Student: How does a binder grip a surface where exposed hydrophobic side chains and open backbone groups lie among charged residues? That is the problem posed by this site on the hydrogenase nickel incorporation protein HypA/HybF.

The target's sequence is: MHETVIARRIIDDAQKKAGKGGEIESIILDVGELGPIHDHELREILETLTKWKIKIKEIKAKAKCNCGHSGHPKVLERGHEFCLYVCEKCGKVPKLYEGGDIRIRQVTVKKAKKVKN

The starting design, a 91-residue minibinder, is: NEEFRIIELENGDIIIFLKIKSEKSAKRKTRAIAKLDPRLGRILARLLLKLLKYSKNKEGYGIYVQIISGHIRLQPADGNKPPKQPPAVAQ

Folding the sequences together gives this model.
């Protein structure tokens, strides 16, 4: 399931942010509107895999095309396993600069643990 | 000038770079060397056909086909670099 793999990547990245031995209490995620996973799916998997408090903020899609047009792209089709979007002006695939990925906005750590060396 | 590349990332994701020609003179042939799950392959083929039918631009342009854990997303080509993995840590 791609949701589980995405969630594990988020967990790994959050742990890197918290530092080795850091115990995470909560996380705030920016989840792109046109990203690889819907908000509710990501929340469910993260709640299954962690005991963290999960807060998700949806980020609306904004794209810029090489033709110069910018704004919300036209979504031609979206399913569970894909999202196809294009520039409304020229029909090329534009560059999403917002709303296409998942970003960790904040990681809250309960307290630092000492690493014995 | 590469028209077709397959890049396998360390985590097993596959990035396929394709150059789409929507002009009447697009004669190039690219061999598909990607090994895709047949279900995802059918989806990809359908999406590429839909993109070609919608294209209003006669010039060729490059795209990346990103397949992350079974999710297909098209992105504009940005040199030879694969698209970044989700997500990034920010504070």
């Amino acid at each position: 399931m791609h949701e589980t793999v995405i969630a594990r990547r988020i967990i790994d990245d959050a742990q890197k942010k918290a530092g080795k031995g850091g115990e995470i209490e909560s996380i705030i995620l920016d989840v792109g509107e046109l990203g690889p996973i819907h908000d509710h799916e990501l929340r469910e998997i993260l709640e299954t895999l962690t005991k963290w408090k999960i807060k998700i903020k949806e980020i609306k899609a904004k794209a810029k095309c090489n033709c110069g047009h910018s704004g919300h792209p036209k979504v031609l089709e979206r399913g569970h396993e894909f999202c196809l979007y294009v520039c409304e002006k020229c029909g090329k695939v534009p560059k999403l600069y917002e709303g296409g990925d998942i970003r960790i906005r904040q990681v809250t750590v309960k307290k630092a643990k000492k690493v014995k060396n | 000038n590469e028209e077709f590349r397959i890049i396998e990332l360390e985590n097993g994701d596959i990035i396929i770079f394709l150059k789409i020609k929507s002009e009447k003179s697009a004669k190039r042939k690219t061999r598909a060397i990607a090994k895709l799950d047949p279900r995802l392959g059918r989806i990809l083929a359908r999406l590429l056909l839909k993109l070609l039918k919608y294209s209003k631009n006669k010039e060729g342009y490059g795209i990346y086909v990103q397949i992350i854990s079974g999710h297909i997303r098209l992105q504009p080509a940005d040199g030879n670099k694969p698209p970044k993995q989700p997500p990034a840590v920010a504070q």

Tutor: It has to cover the greasy parts while leaving polar groups with partners or access to water. This binder approaches mainly with its helix 2 and strand 4. The structures and binding changes here are all computed, not measured in a lab. Each step makes a substitution in the current lead, the best design so far, and is judged against it.

Student: Does D13E make this binder stickier to the target?

Tutor: No, it is predicted to be about equally sticky, so the starting design stays. Neither aspartate nor the longer glutamate keeps a steady contact from this strand 2 position. Elsewhere, binder Q91 gains a hydrogen bond to the target's own D13, with no evident benefit.

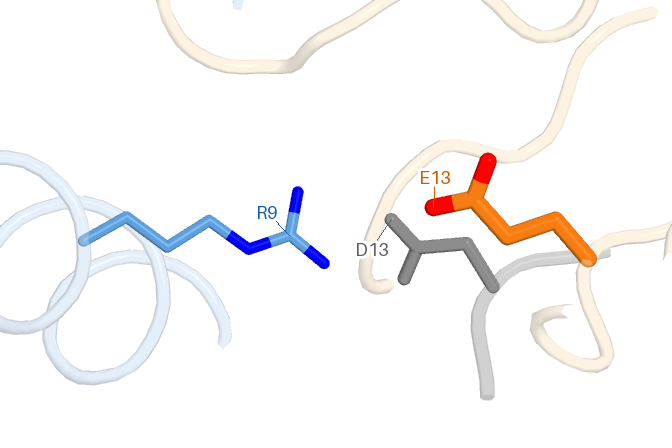
Binder substitution D13E is shown with target R9, with the old side chain in gray, the new one in orange and the target in blue. Throughout, dashed lines are the polar contacts of just the one model drawn; the text follows the consensus of the predictions, so the two can differ.

Student: Is I72F an upgrade?

Tutor: No, a predicted downgrade. Binder I72, on strand 4, pairs its backbone with those of target E81 and C83 and rests against F82. Phenylalanine keeps the E81 and F82 contacts but loses the hydrogen bond to C83. The bulkier ring may nudge the strand out of line.

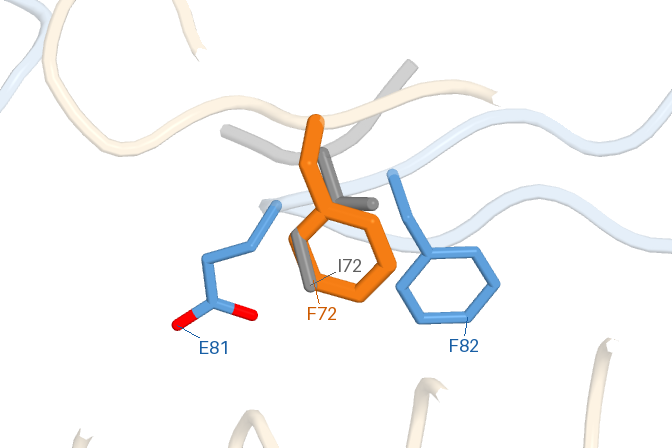
Binder substitution I72F is shown with target E81 and F82.

Student: What happens to binding in the I72N variant?

Tutor: It likely goes down sharply, and the binder can no longer be placed reliably on the target. Asparagine is polar, so it presumably makes a poor replacement for isoleucine against the ring of target F82.

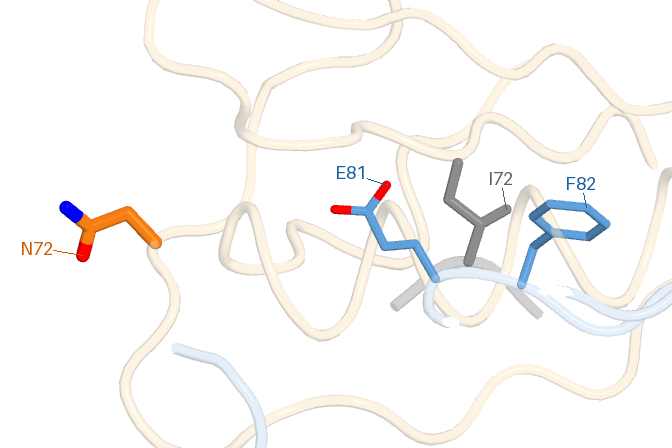
The I72N variant is laid onto the earlier design's pose, with target E81 and F82.

Student: For binding to the target, is the S69A variant an upgrade or a downgrade?

Tutor: A predicted upgrade, and it becomes the current lead. Serine in this binder loop only grazes target H2 and V5, whereas alanine settles against V5 and I6. Shedding the hydroxyl probably suits that nonpolar patch of helix. Hydrogen bonds also appear from the backbone of binder N11 to target R9, and from binder H71 to the backbone of target F82.

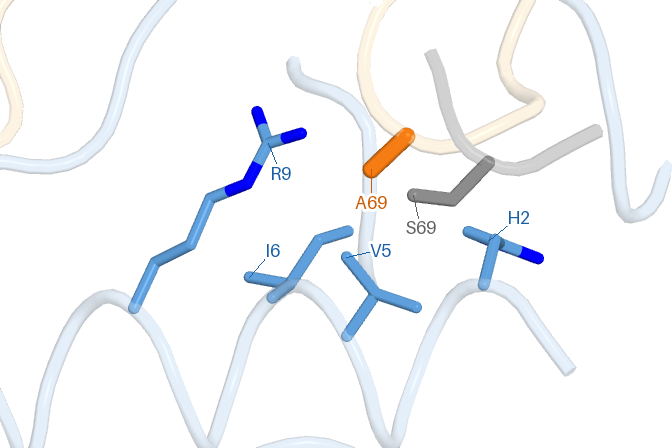
Binder substitution S69A is shown with target H2, V5, I6 and R9.

Student: Would P76L likely compromise the binder's hold on the target?

Tutor: Unlikely; the modelled hold stays about the same, and proline is kept. On strand 4, it lies against target V93, P94 and K95. Leucine trades V93 for N66 and forms a backbone hydrogen bond with P94, plausibly using the amide hydrogen that proline lacks. Binder Y61 and Q75 gain contacts too, without a net advantage.

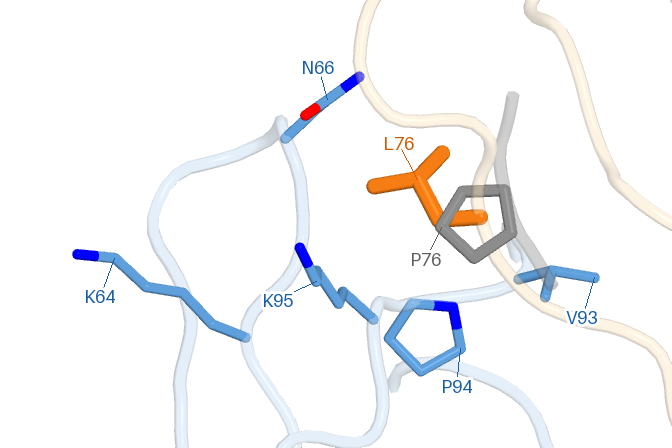
Binder substitution P76L is shown with target K64, N66, V93, P94 and K95.

Student: Would you expect R39K to loosen the hold?

Tutor: No, the expected hold is essentially unchanged, and arginine stays. From helix 2, either side chain forms a salt bridge with target E81, which suggests that either positive group serves here. Binder H71 loses its hydrogen bond to the backbone of target F82, at no apparent cost.

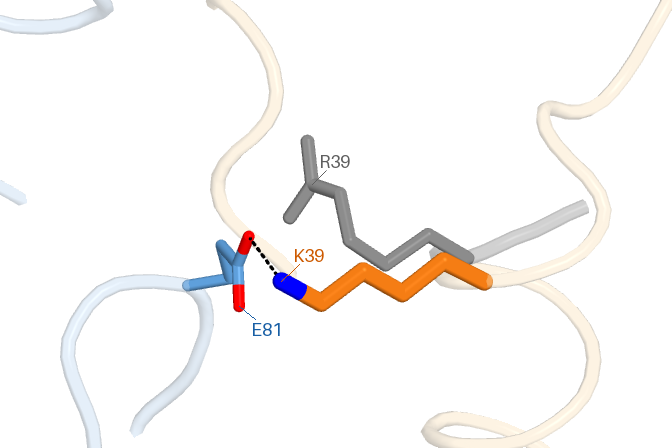
Binder substitution R39K is shown with target E81.

Student: Does L47N make the binder stickier?

Tutor: No, it is predicted to be far less sticky. Binder L47, on helix 2, nestles against target F82 and L84, and with asparagine no dependable bound arrangement emerges. An amide there would probably give up water without finding hydrogen-bond partners in return.

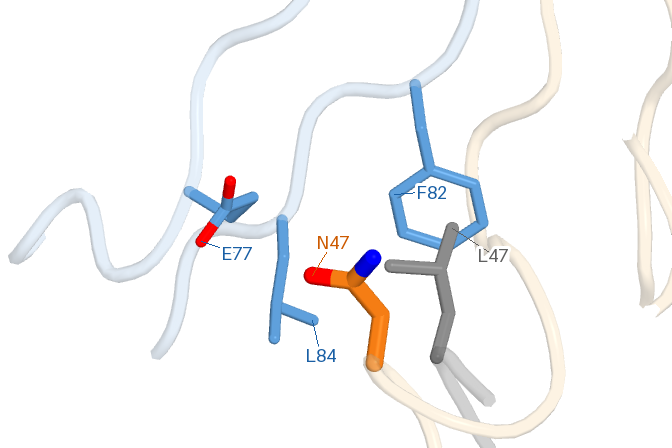
Binder substitution L47N is shown with target E77, F82 and L84.

Student: Is I72R an upgrade?

Tutor: No, a large computed downgrade. The complex is too uncertain to read new contacts from. Although target E81 is nearby, a long, charged arginine seems unable to stand in for isoleucine beside F82, where the backbones pair.

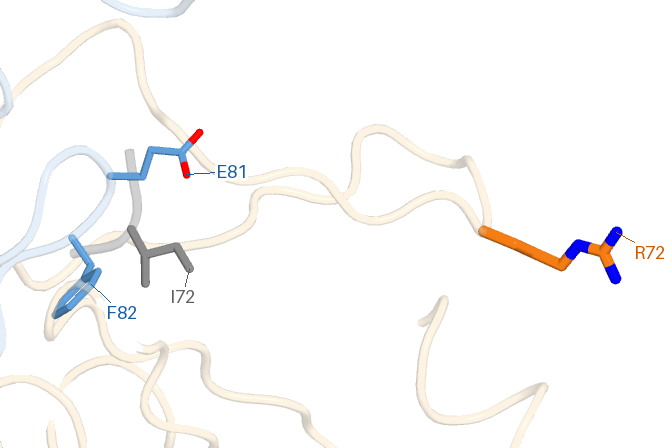
The I72R variant is laid onto the earlier design's pose, with target E81 and F82.

Student: What happens to binding with L47H?

Tutor: It is predicted to fall steeply, again with no trustworthy placement of the binder. Histidine is flatter and more polar than the leucine that meets target F82 and L84. Together with L47N, this suggests that the spot needs a greasy side chain.

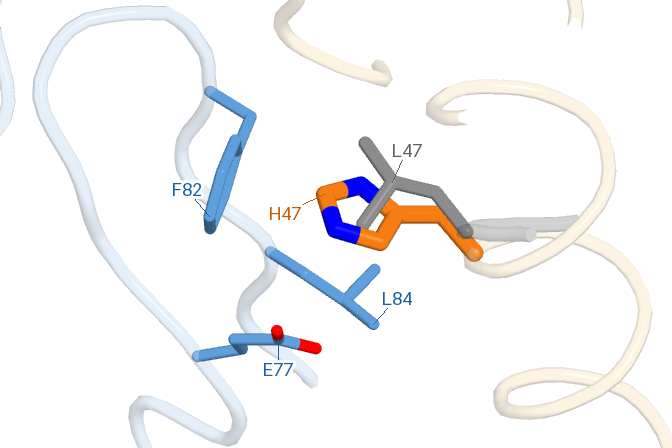
Binder substitution L47H is shown with target E77, F82 and L84.

Student: Is the I68R variant an upgrade or a downgrade for binding?

Tutor: Neither; it is a sideways move in the prediction and is not kept. On strand 3, isoleucine only brushes target R9, and arginine only brushes H2. Binder I43, L51 and A69 pick up contacts, while binder N11 and D13 lose their links to target R9, and A69 leaves target I6. These shifts may cancel out.

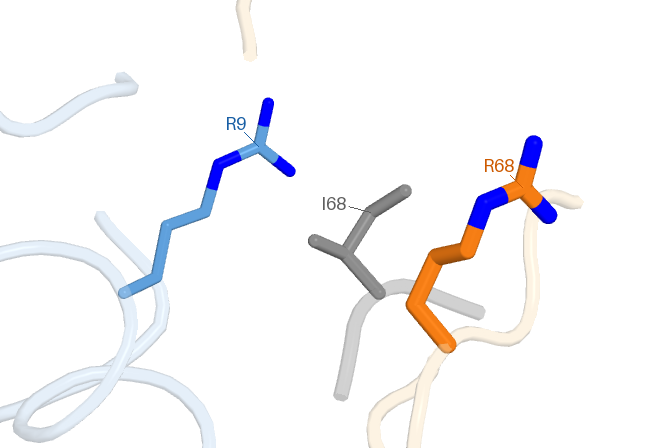
Binder substitution I68R is shown with target R9.

Student: Would A90G compromise the hold?

Tutor: Unlikely; the computed hold stays much the same, so alanine remains. In the binder's tail, it leans on target R103, while glycine instead makes a backbone hydrogen bond with I102. That bond may offset the contacts that binder Y54, A69 and H71 lose.

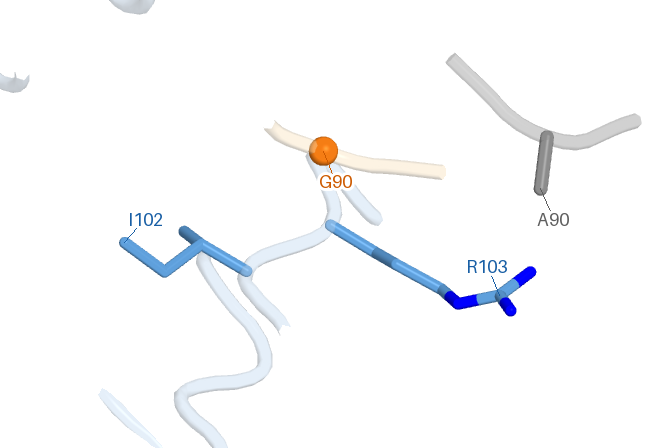
For A90G, the old binder is laid onto the new pose, with target I102 and R103.

Student: Would you expect Y61R to loosen the binder's grip?

Tutor: Yes, it is expected to loosen. Binder Y61, on strand 3, lies against target K92, whereas arginine merely skims N66. A ring can cover lysine's hydrocarbon stem, and another positive charge is probably less welcome there. The backbones of binder N57 and E59 gain hydrogen bonds to K92, but binder Y54 loses touch with target K74.

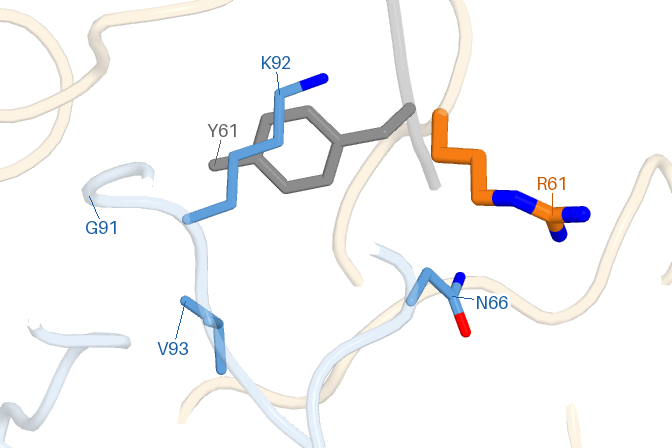
Binder substitution Y61R is shown with target N66, G91, K92 and V93.

Student: Does H71F make the binder stickier?

Tutor: Yes, it is predicted to be far stickier, and it joins S69A in the current lead. On strand 4, histidine touches target P36, E81 and F82 and hydrogen-bonds to the F82 backbone. Phenylalanine gives up that bond but keeps those neighbors and also reaches H2, G35 and C83. A nonpolar ring apparently fills this recess better. Elsewhere, binder R39 adds close contact with target E81, while binder N11, L40 and A69 lose contacts.

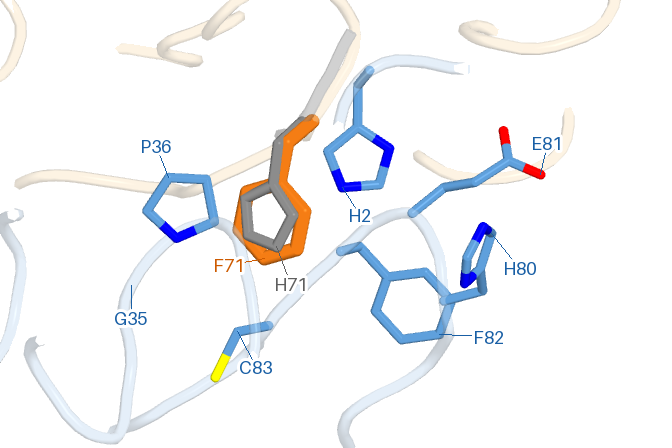
Binder substitution H71F is shown with target H2, G35, P36, H80, E81, F82 and C83.

Student: Is A90I an upgrade?

Tutor: No, a large predicted downgrade. Alanine sits against target R103, but isoleucine moves to R9, and binder V89 pairs its backbone with target I102. Contact is lost between binder F71 and target C83 and between binder I72 and target F82, and binder R39 fits less closely against E81. The bulkier tail may be disturbing the central interface.

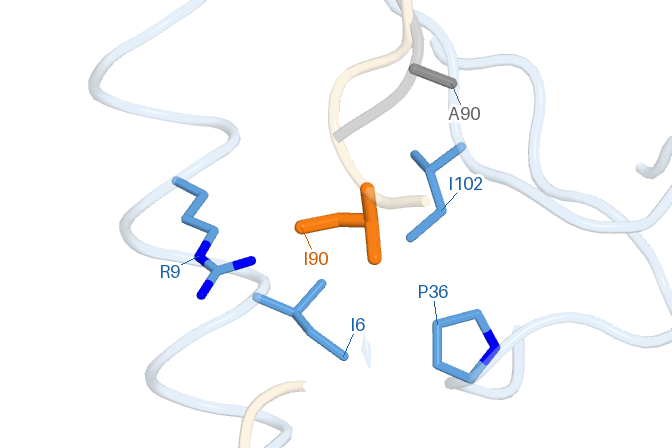
For A90I, the old binder is laid onto the new pose, with target I6, R9, P36 and I102.

Student: What happens to binding in the A90L variant?

Tutor: It is expected to drop a long way. Leucine leaves target R103 for I10 and I102. Again binder V89 bonds to the I102 backbone, and binder R39 loses its snug fit against target E81. These contacts hardly explain so large a drop, but with glycine tolerated, position 90 seems to need a small residue.

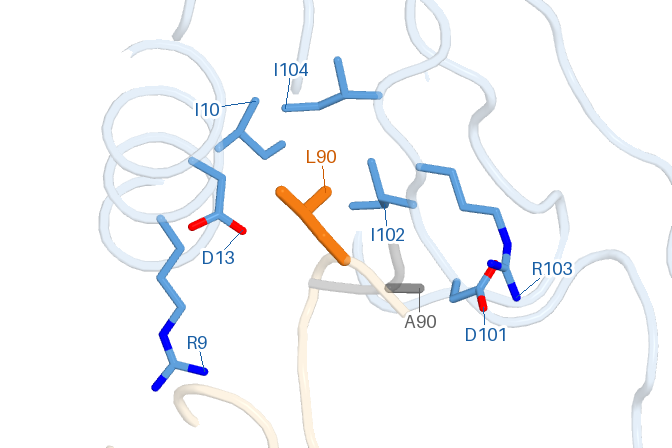
Binder substitution A90L is shown with target R9, I10, D13, D101, I102, R103 and I104.

Student: For binding, is R39H an upgrade or a downgrade?

Tutor: A steep downgrade, by the prediction. Binder R39 both lies along target E81 and forms a salt bridge with it, while the shorter, mostly neutral histidine offers only a hydrogen bond. Binder F71 gains target H80, and binder P76 loses target V93. Since lysine is tolerated in the earlier lead, charge and reach probably matter here.

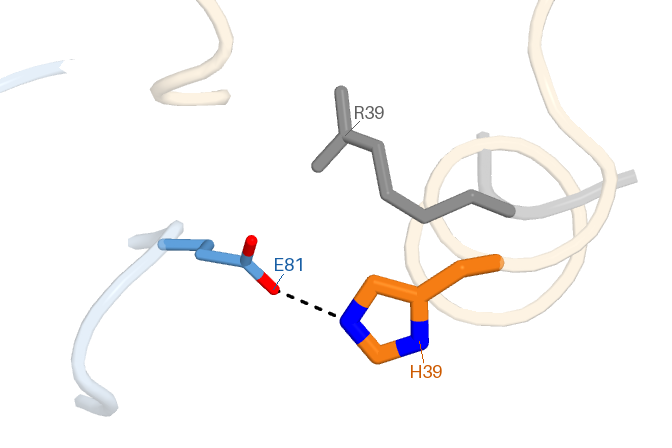
Binder substitution R39H is shown with target E81.

Student: Would P76L, now made in the lead carrying F71, compromise the hold?

Tutor: Yes, the modelled hold suffers badly. Proline rests against target V93, P94 and K95, while the leucine variant has no reliable bound position. The same substitution is neutral with H71, so its effect appears to depend on the rest of the binder. The contacts do not reveal why.

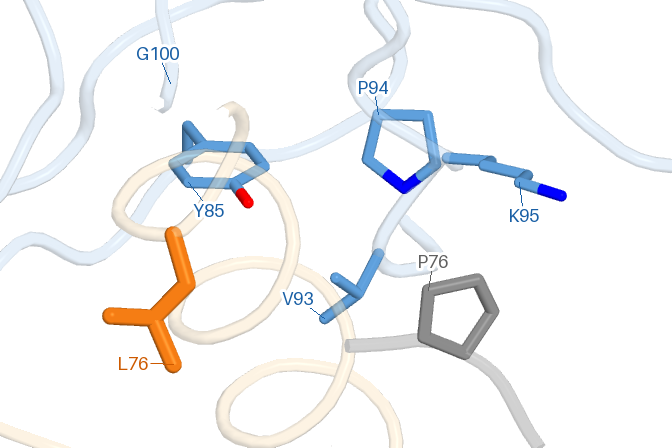
The P76L variant is laid onto the earlier design's pose, with target Y85, V93, P94, K95 and G100.

Student: Would you expect V89I to loosen the hold?

Tutor: No, the predicted hold is about unchanged, and valine stays. In the binder's tail, valine touches target I102, and isoleucine touches I6 instead. Exchanging one hydrophobic partner for another looks like an even trade.

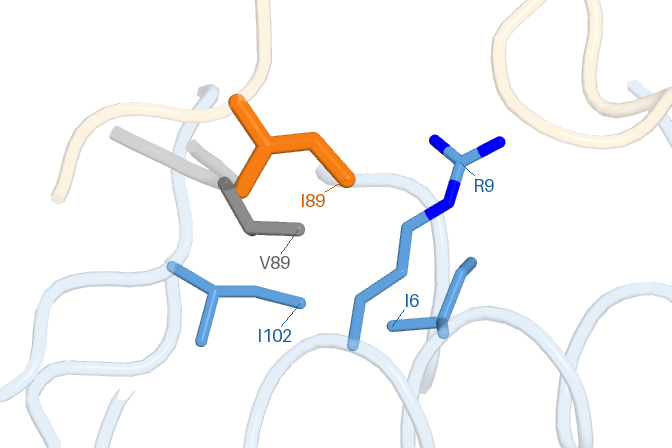
Binder substitution V89I is shown with target I6, R9 and I102.

Student: Which design comes out best overall?

Tutor: The one carrying S69A and H71F. It is predicted to bind far better than the start, and its interface is modelled with confidence.

Its sequence is: NEEFRIIELENGDIIIFLKIKSEKSAKRKTRAIAKLDPRLGRILARLLLKLLKYSKNKEGYGIYVQIIAGFIRLQPADGNKPPKQPPAVAQ

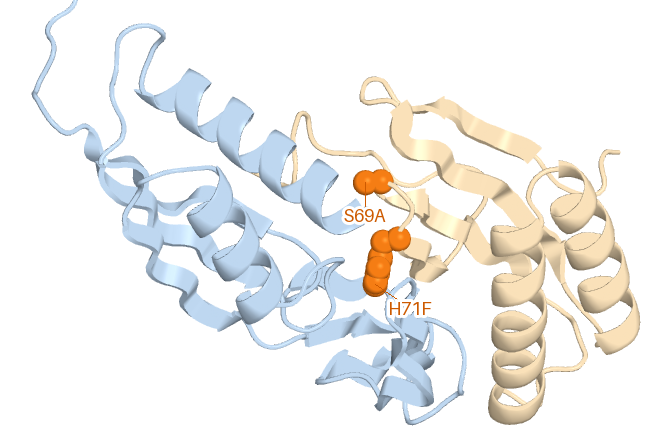
The whole final complex is shown with the target in pale blue, the binder in pale orange and the side chains changed by S69A and H71F as orange spheres.

Student: So what does this target want from a binder?

Tutor: The predictions favor well-fitted nonpolar side chains around target F82. That means phenylalanine at binder position 71, reaching toward target G35 and P36; isoleucine at 72, with its backbone paired to target E81 and C83; and leucine at 47, against target F82 and L84. Nearby, alanine at 69 suits target V5 better than serine does.

Around that center, they favor a long, positive side chain at binder position 39 for target E81, tyrosine at 61 against target K92, proline at 76 beside target P94, and a small residue at 90. Binder R46 and K50 also form salt bridges with target E77, and binder Y54 covers target L76 and V86, though no substitution tests those positions.

The predictions disfavor polar residues at 47, polar, charged or bulkier aromatic ones at 72, histidine at 39, arginine at 61, large aliphatic side chains at 90, and leucine at 76 alongside F71. Added hydrophobicity appears to pay only where the target has a place shaped to receive it.